# Mutations in an antibody Fv modelled against a bacterial clan AA aspartic protease

Target protease: MGKVIERVKFTSLFDPNKSIEVEAVIDTGATMVVLPQNLVDELGLKKVREVKVRYANNATEVKSIYGVVTIEIKGRTGNFDVLAEAEGSQPLIGQVVLEVLDLVVDPKTRTLIPNPRSPDMPMIEIL

Starting Fv, with heavy (HC) and light (LC) chains each numbered sequentially: VH: QVQLQQPGAELVKPGASVKLSCKASGYTSNFYSIHWVKQRPGRGLEWIGRIQEQVDYEKYNEKFKSKATLTVDKPSSTAYMQLSSLTSEDSAVYYCARWSTLIIRPTDYWGQGTTLTVSS VL: QAVVTQESALTTSPGETVTLTCRSSTGDVDNLNYVNWVQEKPDHLFTGLIGGTNKRIPGVPARFSGSLIGDKAALTITGAQTEDEAIYFCALDYDFELVFGGGTKLTVL

In silico complex, binder last:
């Protein structure tokens, strides 16, 4: 299945005048939201912690987590931290966003849609 | 300073295939897509499709899905459009254009076009 | 597929304000159509003017502006100049598929 791209608005939770809109890849193999450092800086986000990331070739490195953005995608919004990547990296929407916003990939259209089981509002299972 | 270079003309026979090139030079960003556009006299512009090499993404106008194939050669910074089973209806000027994926700050660079003539 | 309609021709004079429009066969044009405006000058010279409905591309003169007016997209040239004589195309986005209008020939006399 080819990649899924959606238009996503990112707004700083701390400064609503700081906002970007960009085409981002929907990557169900990624956990978090990923933004290049230059967009993190433009949003004025604050570093909140570091994490170790592991790549497919088993290499690891330390990356910074910044917060907080409000993400608007397909009419649904939520607040998230972002993983900062090198300048010029593709913005990614990872699985945590899809689960929190209850969005699914439609493989027929290669688009992101509200979960058909609850199209009016997000449904989250509590375990 | 982004420049898109396209060959000026191509002459091909009906039934053949052709691969049109679009070479980018100058400073380039990773926030772009390459679009292909067909222009025939008196018929305006038709969008053929887009390709974004960094993310393995392609989108085609339904009319052109069986006619056109878009690819990119990353080392040479060259985008390609292959047109198959050529007929006289494929005679046109074909443009590549590099468009920003940063919606808040668009940029838009066009090649000068390749004139394709399909003639027996 | 959607049909995008533009005026076939408009005439204006230097210094005047002129508005070109762009209509969708599927309904009202809105911000989800991410309207683009491009200018074609002689010898197939294409220049982007507006992207994302109302965002002027860097280097484009300030007299060019994009907007939504009623149910249509609009390109307004405030204080037209003789070098603005050209063909203007809009493109509407329908879920990552673009449709061009037929183009408006602007004559500046």
């Amino acid at each position: 299945m080819g990649k899924v791209i959606e238009r996503v608005k990112f707004t700083s939770l701390f400064d609503p005048n700081k906002s970007i809109e960009v085409e981002a890849v929907i990557d169900t193999g990624a956990t978090m939201v990923v933004l290049p450092q230059n967009l993190v800086d433009e949003l004025g986000l604050k570093k909140v912690r570091e994490v170790k990331v592991r790549y497919a070739n088993n290499a690891t490195e330390v990356k910074s987590i910044y917060g907080v953005v409000t993400i608007e995608i397909k009419g649904r919004t939520g607040n998230f931290d972002v993983l900062a990547e090198a300048e010029g990296s593709q913005p990614l929407i990872g699985q945590v966003v899809l689960e929190v916003l209850d969005l699914v990939v439609d493989p027929k259209t290669r688009t992101l849609i509200p979960n058909p089981r609850s199209p009016d509002m997000p449904m989250i299972e509590i375990l | 300073q982004v420049q898109l270079q396209q060959p000026g003309a191509e002459l091909v026979k009906p039934g053949a295939s052709v691969k049109l090139s679009c070479k980018a030079s100058g400073y380039t960003s990773n926030f772009y897509s390459i679009h292909w556009v067909k222009q025939r006299p008196g018929r305006g512009l038709e969008w053929i499709g887009r390709i974004q090499e960094q993310v393995d993404y392609e989108k085609y106008n339904e009319k052109f899905k069986s006619k056109a194939t878009l690819t990119v050669d990353k080392p040479s910074s060259t985008a390609y459009m292959q047109l198959s089973s050529l007929t006289s209806e494929d005679s046109a000027v074909y443009y590549c254009a590099r468009w920003s994926t940063l919606i808040i700050r668009p940029t838009d660079y066009w090649g000068q076009g390749t004139t394709l003539t399909v003639s027996s | 597929q959607a049909v995008v309609t533009q005026e076939s021709a408009l005439t204006t004079s230097p210094g005047e304000t002129v508005t070109l429009t762009c209509r969708s066969s599927t309904g009202d044009v809105d911000n989800l159509n991410y309207v683009n405006w491009v200018q074609e000058k002689p010898d197939h010279l294409f220049t982007g003017l507006i992207g994302g409905t109302n965002k002027r591309i860097p280097g484009v003169p300030a007299r060019f502006s994009g907007s939504l007016i009623g149910d249509k997209a609009a390109l307004t040239i405030t204080g037209a100049q003789t070098e603005d004589e050209a063909i203007y195309f809009c493109a509407l986005d329908y879920d990552f598929e673009l449709v061009f209008g037929g183009g408006t020939k602007l004559t500046v006399l």

All structures and binding outcomes described here are computational estimates, and none has been measured.

## HC Arg50Tyr and LC Phe96Trp

If HC Arg50Tyr with LC Phe96Trp is tested, it should come out far behind the starting design, which remains the template. In the template, HC Arg50 in CDR-H2 forms a salt bridge with target Glu23, while LC Phe96 in CDR-L3 rests against target Ile5, Glu6, Arg7 and Glu23. The mutant cannot be placed reliably, so lost charge and added bulk are only possible explanations.

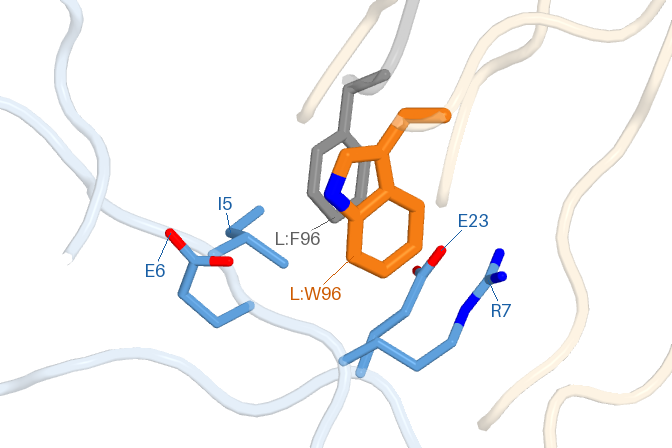
LC Phe96Trp beside target Ile5, Glu6, Arg7 and Glu23, with the old side chain gray, the new one orange and target residues blue. Each close-up shows one of several predicted models, with close polar atoms joined by dashes; the text follows the consensus of the predictions, so the two can differ.

## HC Leu102Ile and Arg105Lys

Predicted affinity for the HC Leu102Ile and Arg105Lys mutant goes up, and it becomes the template. In CDR-H3, Ile102 keeps leucine's contact with target Val22 but releases Leu39, and Lys105 preserves the salt bridge to target Glu42. HC Asn30 and Phe31 also gain contact with target Gln90. A β-branched residue may suit this strand-facing position, although neither mutation is isolated.

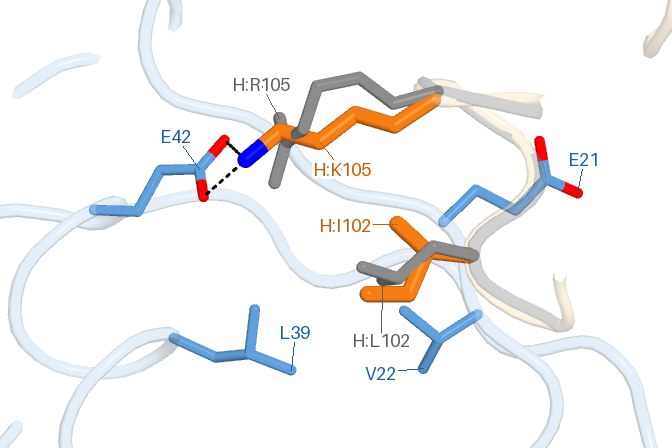
HC Leu102Ile and Arg105Lys with target Glu21, Val22, Leu39 and Glu42.

## HC Phe31Ile and Ile102Met

The HC Phe31Ile and Ile102Met form is predicted to grip the target much less tightly than the template. In CDR-H1, Phe31 covers target Pro36 and the Gly88–Pro91 loop, whereas isoleucine reaches only Gly88 and Gln90, and HC Asn30 loses its hydrogen bonds there. Met102 adds target Ile20 and Leu39, so the loop's loss of a broad ring is a plausible cause.

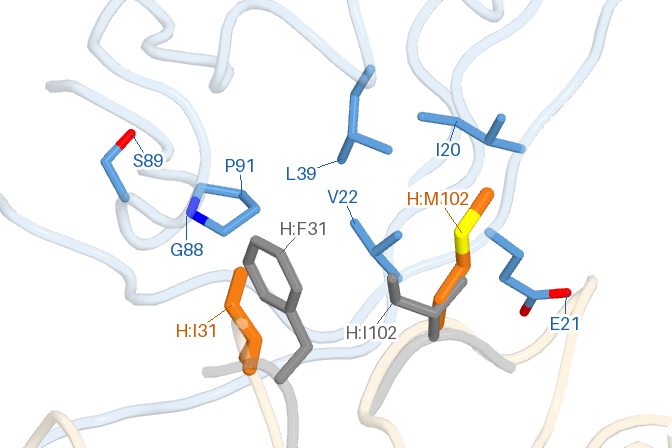
HC Phe31Ile and Ile102Met with target Ile20, Val22, Leu39, Gly88 and Pro91.

## HC Phe31Tyr and Ile104Ser

HC Phe31Tyr with Ile104Ser should come out ahead of the template, and both mutations are carried forward. Tyr31 retains most of the ring contacts and adds hydrogen bonds to the backbone of target Gly88 and Ser89. In CDR-H3, Ile104 meets only target Ile20, but serine also bonds to the Glu21 backbone, including through its own main chain. Either mutation could help by satisfying exposed backbone groups.

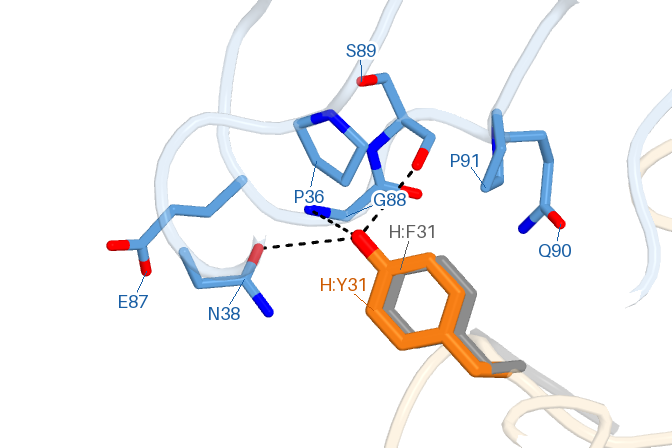
HC Phe31Tyr with target Pro36 and the Glu87–Pro91 loop.

## HC Arg50Gly and LC Phe96Leu

Predicted affinity for the HC Arg50Gly and LC Phe96Leu mutant falls sharply below the template's, and no dependable binding pose emerges. Glycine cannot bridge to target Glu23, and leucine offers less surface to the Ile5–Arg7 strand. Both mutants lacking HC Arg50 fare alike, which suggests that its charge matters, although both also alter LC Phe96.

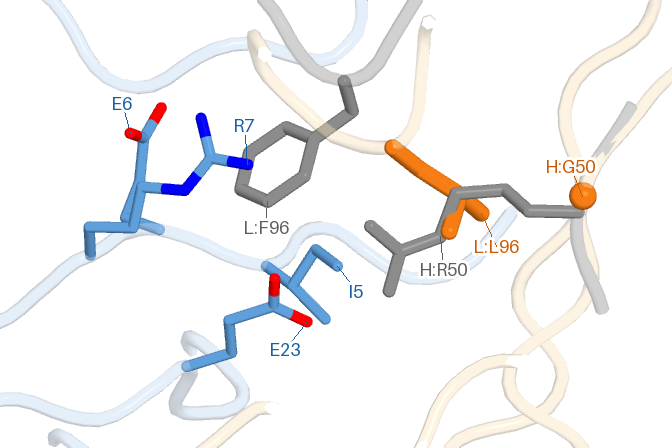
LC Phe96Leu and HC Arg50Gly, laid onto the earlier design's pose, with target Ile5, Glu6, Arg7 and Glu23.

## HC Asn30Arg and Asp56Gln

The HC Asn30Arg and Asp56Gln form is expected to grip about as tightly as the template, which is retained. Arg30 stays against target Gly88 but gives up asparagine's hydrogen bond to it. In CDR-H2, Gln56 pairs with the backbone of target Lys3, which aspartate only grazes. These changes may cancel, or both may be minor.

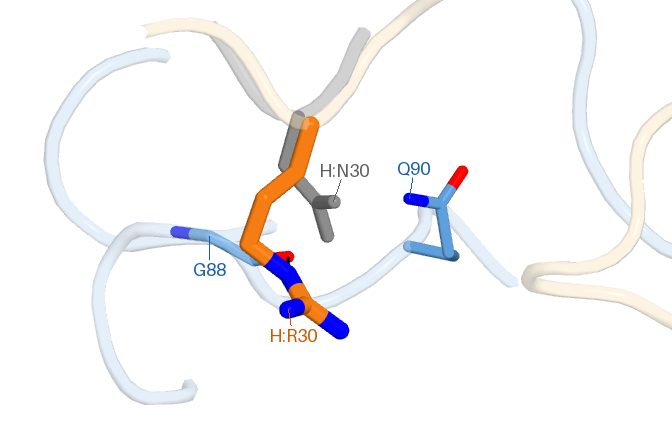
HC Asn30Arg with target Gly88 and Gln90.

## HC Tyr31Arg and Val55Phe

If HC Tyr31Arg with Val55Phe is tested, it should come out behind the template. Arg31 bonds to the backbone of target Ser89 but loses the ring's contacts with Pro36 and the loop. Phe55 in CDR-H2 extends valine's reach from target Val25 and Gln90 to Ile5 and Glu23. The result again suggests a need for an aromatic residue at HC 31.

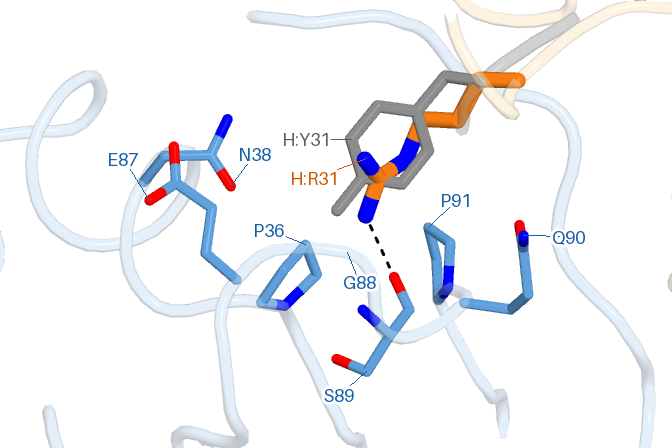
HC Tyr31Arg with target Pro36 and the Glu87–Pro91 loop.

## HC Asp56Pro and Ile102Thr

Predicted affinity for the HC Asp56Pro and Ile102Thr mutant drops far below the template's. Pro56 gains contact with target Met1 and Lys3, and Thr102 still meets Val22, but HC Asn30, Tyr31 and Gln54 each lose an interaction with the target's Gly88–Gln90 segment. Threonine may be too small and polar beside Val22, or proline may distort CDR-H2.

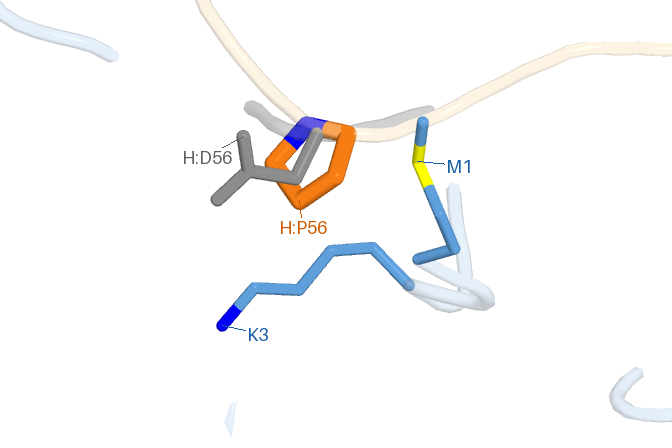
HC Asp56Pro with target Met1 and Lys3.

## HC Asn30Asp and Ser104Gly

The HC Asn30Asp and Ser104Gly form is modelled as gripping much less tightly than the template. Asp30 no longer holds target Gly88 or Gln90, and Gly104 no longer holds Ile20 or Glu21. Aspartate cannot donate a side-chain hydrogen bond as asparagine does, and glycine may loosen CDR-H3, so either could be responsible.

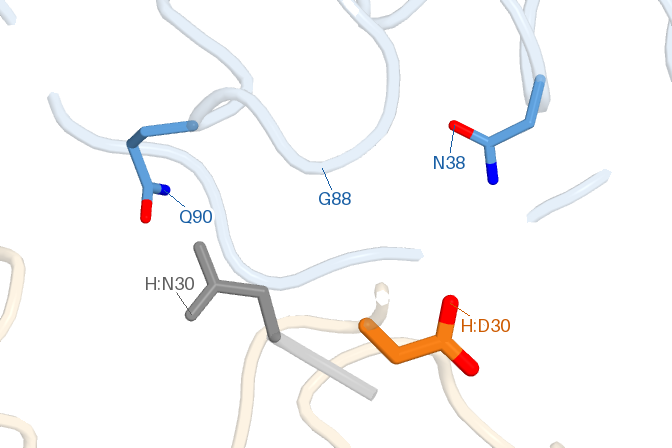
HC Asn30Asp with target Asn38, Gly88 and Gln90.

## HC Gln52Pro and Thr101Asn

HC Gln52Pro with Thr101Asn should come out far behind the template. Asn101 keeps threonine's backbone pairing with target Glu23, and position 52 has only marginal contact before and after. HC Asn30 and Tyr31 lose interactions with target Gln90, but others appear elsewhere. The contacts do not explain so large a decline.

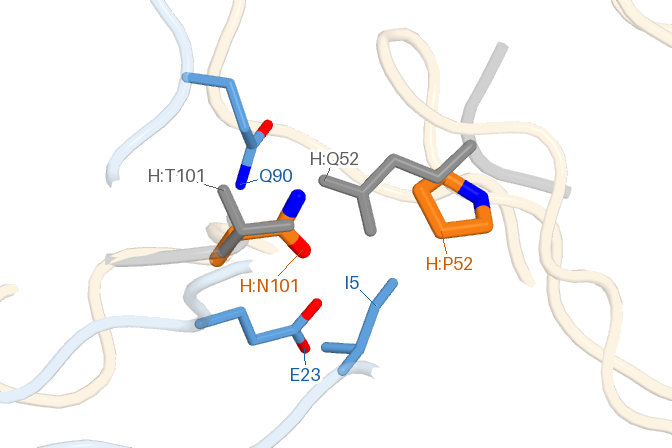
HC Thr101Asn and Gln52Pro with target Ile5, Glu23 and Gln90.

## HC Ser104Arg and LC Phe96Tyr

Predicted affinity for the HC Ser104Arg and LC Phe96Tyr mutant falls steeply from the template's. HC Arg104 touches target Ile20 but forfeits serine's bonds to Glu21. LC Tyr96 gains hydrogen bonds to target Glu6 and Arg7 while leaving Ile5 and Glu23. As with HC Gly104, weaker strand pairing may contribute, although the tyrosine could also be costly.

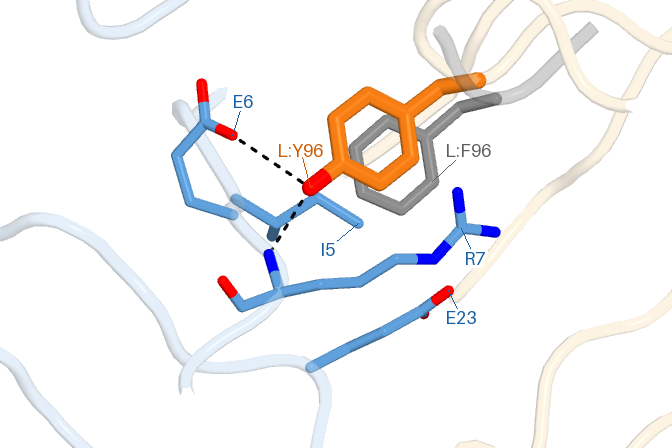
LC Phe96Tyr with target Ile5, Glu6, Arg7 and Glu23.

## HC Ile103Leu and LC Phe96Ile

The HC Ile103Leu and LC Phe96Ile form is predicted to grip about as tightly as the template, which stands. HC Leu103 reproduces isoleucine's contacts with target Arg7 and Glu21–Glu23, including the backbone pairing. LC Ile96 keeps only target Ile5 and Arg7. A ring therefore seems dispensable at LC 96, which strengthens the case for HC Arg50.

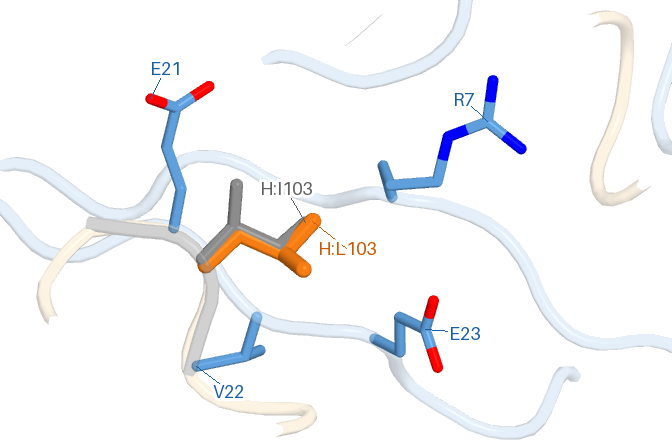
HC Ile103Leu with target Arg7, Glu21, Val22 and Glu23.

## HC Asn30Thr and Tyr31Phe

If HC Asn30Thr with Tyr31Phe is tested, it should come out roughly level with the template, and it is not adopted. Thr30 reproduces asparagine's interactions with target Gly88 and Gln90. Phe31 loses tyrosine's hydrogen bonds but still covers target Pro36 and much of the loop, suggesting that the ring matters more than the hydroxyl.

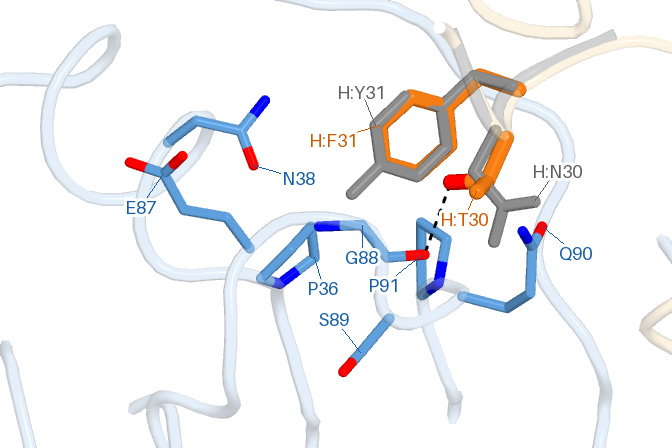
HC Tyr31Phe and Asn30Thr with target Pro36 and the Glu87–Pro91 loop.

## HC Tyr31Phe and Glu58Ile

Predicted affinity for the HC Tyr31Phe and Glu58Ile mutant stays about the same, leaving the template in place. Phe31 again trades hydrogen bonds for contact with target Pro91, and neither residue at HC 58 engages the target consistently. This hints that HC Ser104 supplied the gain when it arrived with Tyr31, although it is never tested alone.

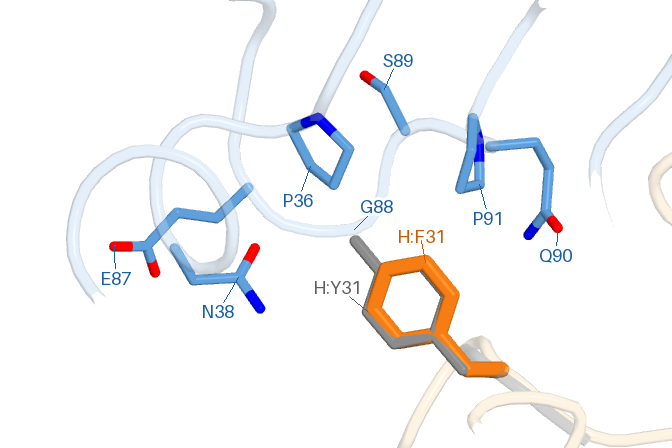
HC Tyr31Phe with target Pro36, Gly88, Ser89, Gln90 and Pro91.

## LC Tyr34Leu and Asp95Ala

The LC Tyr34Leu and Asp95Ala form is expected to grip about as tightly as the template, and is set aside. In CDR-L1, Leu34 keeps contact with target Arg7 but loses tyrosine's hydrogen bond to Glu21. In CDR-L3, Ala95 removes a negative charge near target Glu6 and touches Thr109. Relieved repulsion may offset the lost bond, or both may matter little.

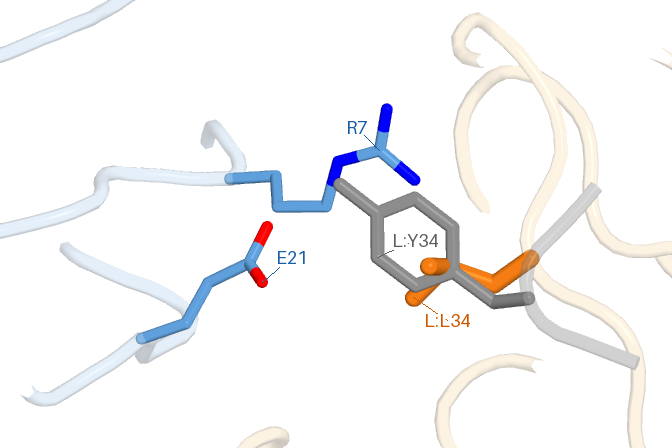
LC Tyr34Leu with target Arg7 and Glu21.

## HC Ile102Thr and LC Tyr34Gln

HC Ile102Thr with LC Tyr34Gln should come out far behind the template. LC Gln34 retains only target Arg7, as the tolerated leucine does. HC Thr102 still meets target Val22, but HC Asn30 and Gln54 again lose interactions with Gln90, and HC Tyr31 leaves Pro36. The recurring pattern implicates threonine, perhaps because it provides too little nonpolar support.

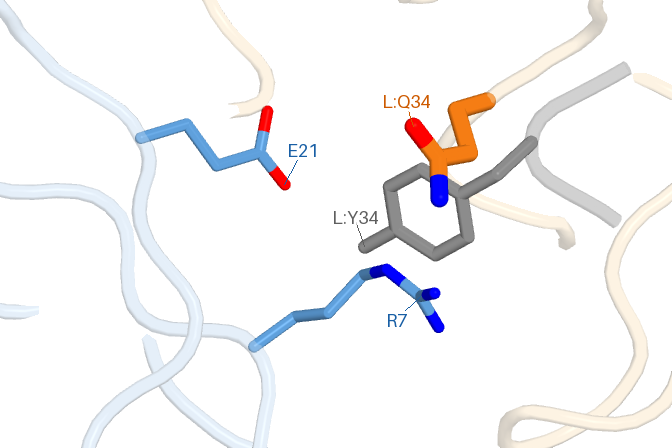
LC Tyr34Gln with target Arg7 and Glu21.

## HC Lys105Arg and LC Tyr34His

Predicted affinity for the HC Lys105Arg and LC Tyr34His mutant is essentially unchanged, so the template is kept. HC Arg105 maintains the salt bridge to target Glu42, while LC His34 exchanges tyrosine's hydrogen bond to target Glu21 for one to Arg7. Either basic residue appears adequate at HC 105, pointing indirectly to HC Ile102 as the source of the first gain.

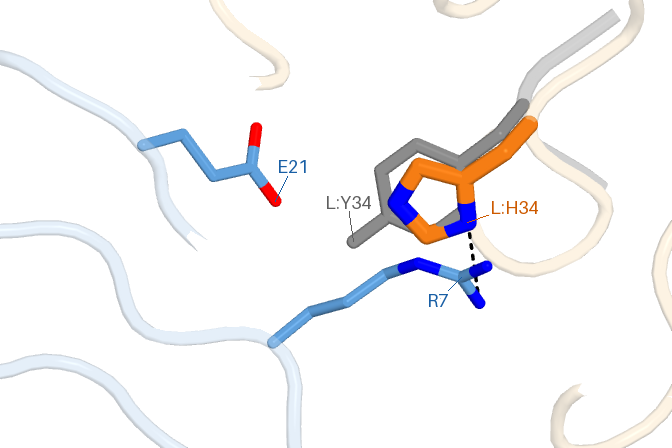
LC Tyr34His with target Arg7 and Glu21.

## The resulting design

The best design carries HC Phe31Tyr, Leu102Ile, Ile104Ser and Arg105Lys. It has a confidently modelled interface and is predicted to bind far better than the starting Fv.

Its sequence is: VH: QVQLQQPGAELVKPGASVKLSCKASGYTSNYYSIHWVKQRPGRGLEWIGRIQEQVDYEKYNEKFKSKATLTVDKPSSTAYMQLSSLTSEDSAVYYCARWSTIISKPTDYWGQGTTLTVSS VL: QAVVTQESALTTSPGETVTLTCRSSTGDVDNLNYVNWVQEKPDHLFTGLIGGTNKRIPGVPARFSGSLIGDKAALTITGAQTEDEAIYFCALDYDFELVFGGGTKLTVL

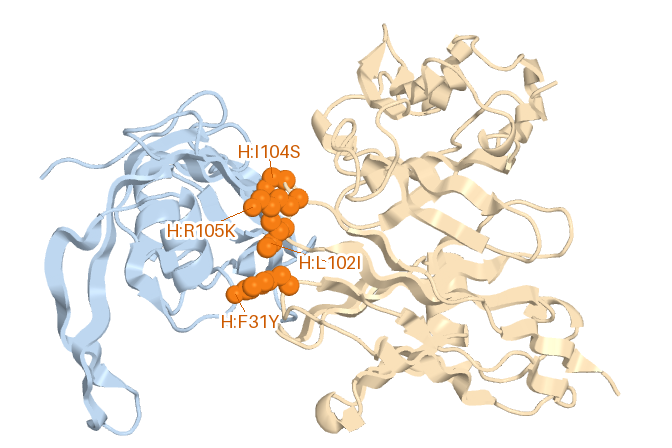
The whole final complex, with the target pale blue, the binder pale orange and side chains that differ from the start as orange spheres.

## What the predictions favor

Because every mutant is double, these preferences are inferences. The predictions favor a CDR-H3 that pairs with the target's Ile20–Glu23 strand, with Thr at HC 101, Ile at 102 against Val22, Ile or Leu at 103, and Ser at 104 bonded to the Glu21 backbone. Target Pro36 and the Gly88–Pro91 loop call for Tyr or Phe at HC 31, beside Asn, Thr or Arg at HC 30.

Target Glu23 and Glu42 are matched by Arg at HC 50 and Lys or Arg at HC 105, and target Arg7 by LC Asp93, which is never varied. The light chain seems more permissive, accepting Phe or Ile at LC 96 and Tyr, Leu or His at LC 34.

The changes most consistently linked to weaker predicted binding, and so best avoided, are loss of HC Arg50, loss of the ring at HC 31, Thr at HC 102, and Gly or Arg at HC 104. Asp at HC 30 and proline in CDR-H2 are also suspect.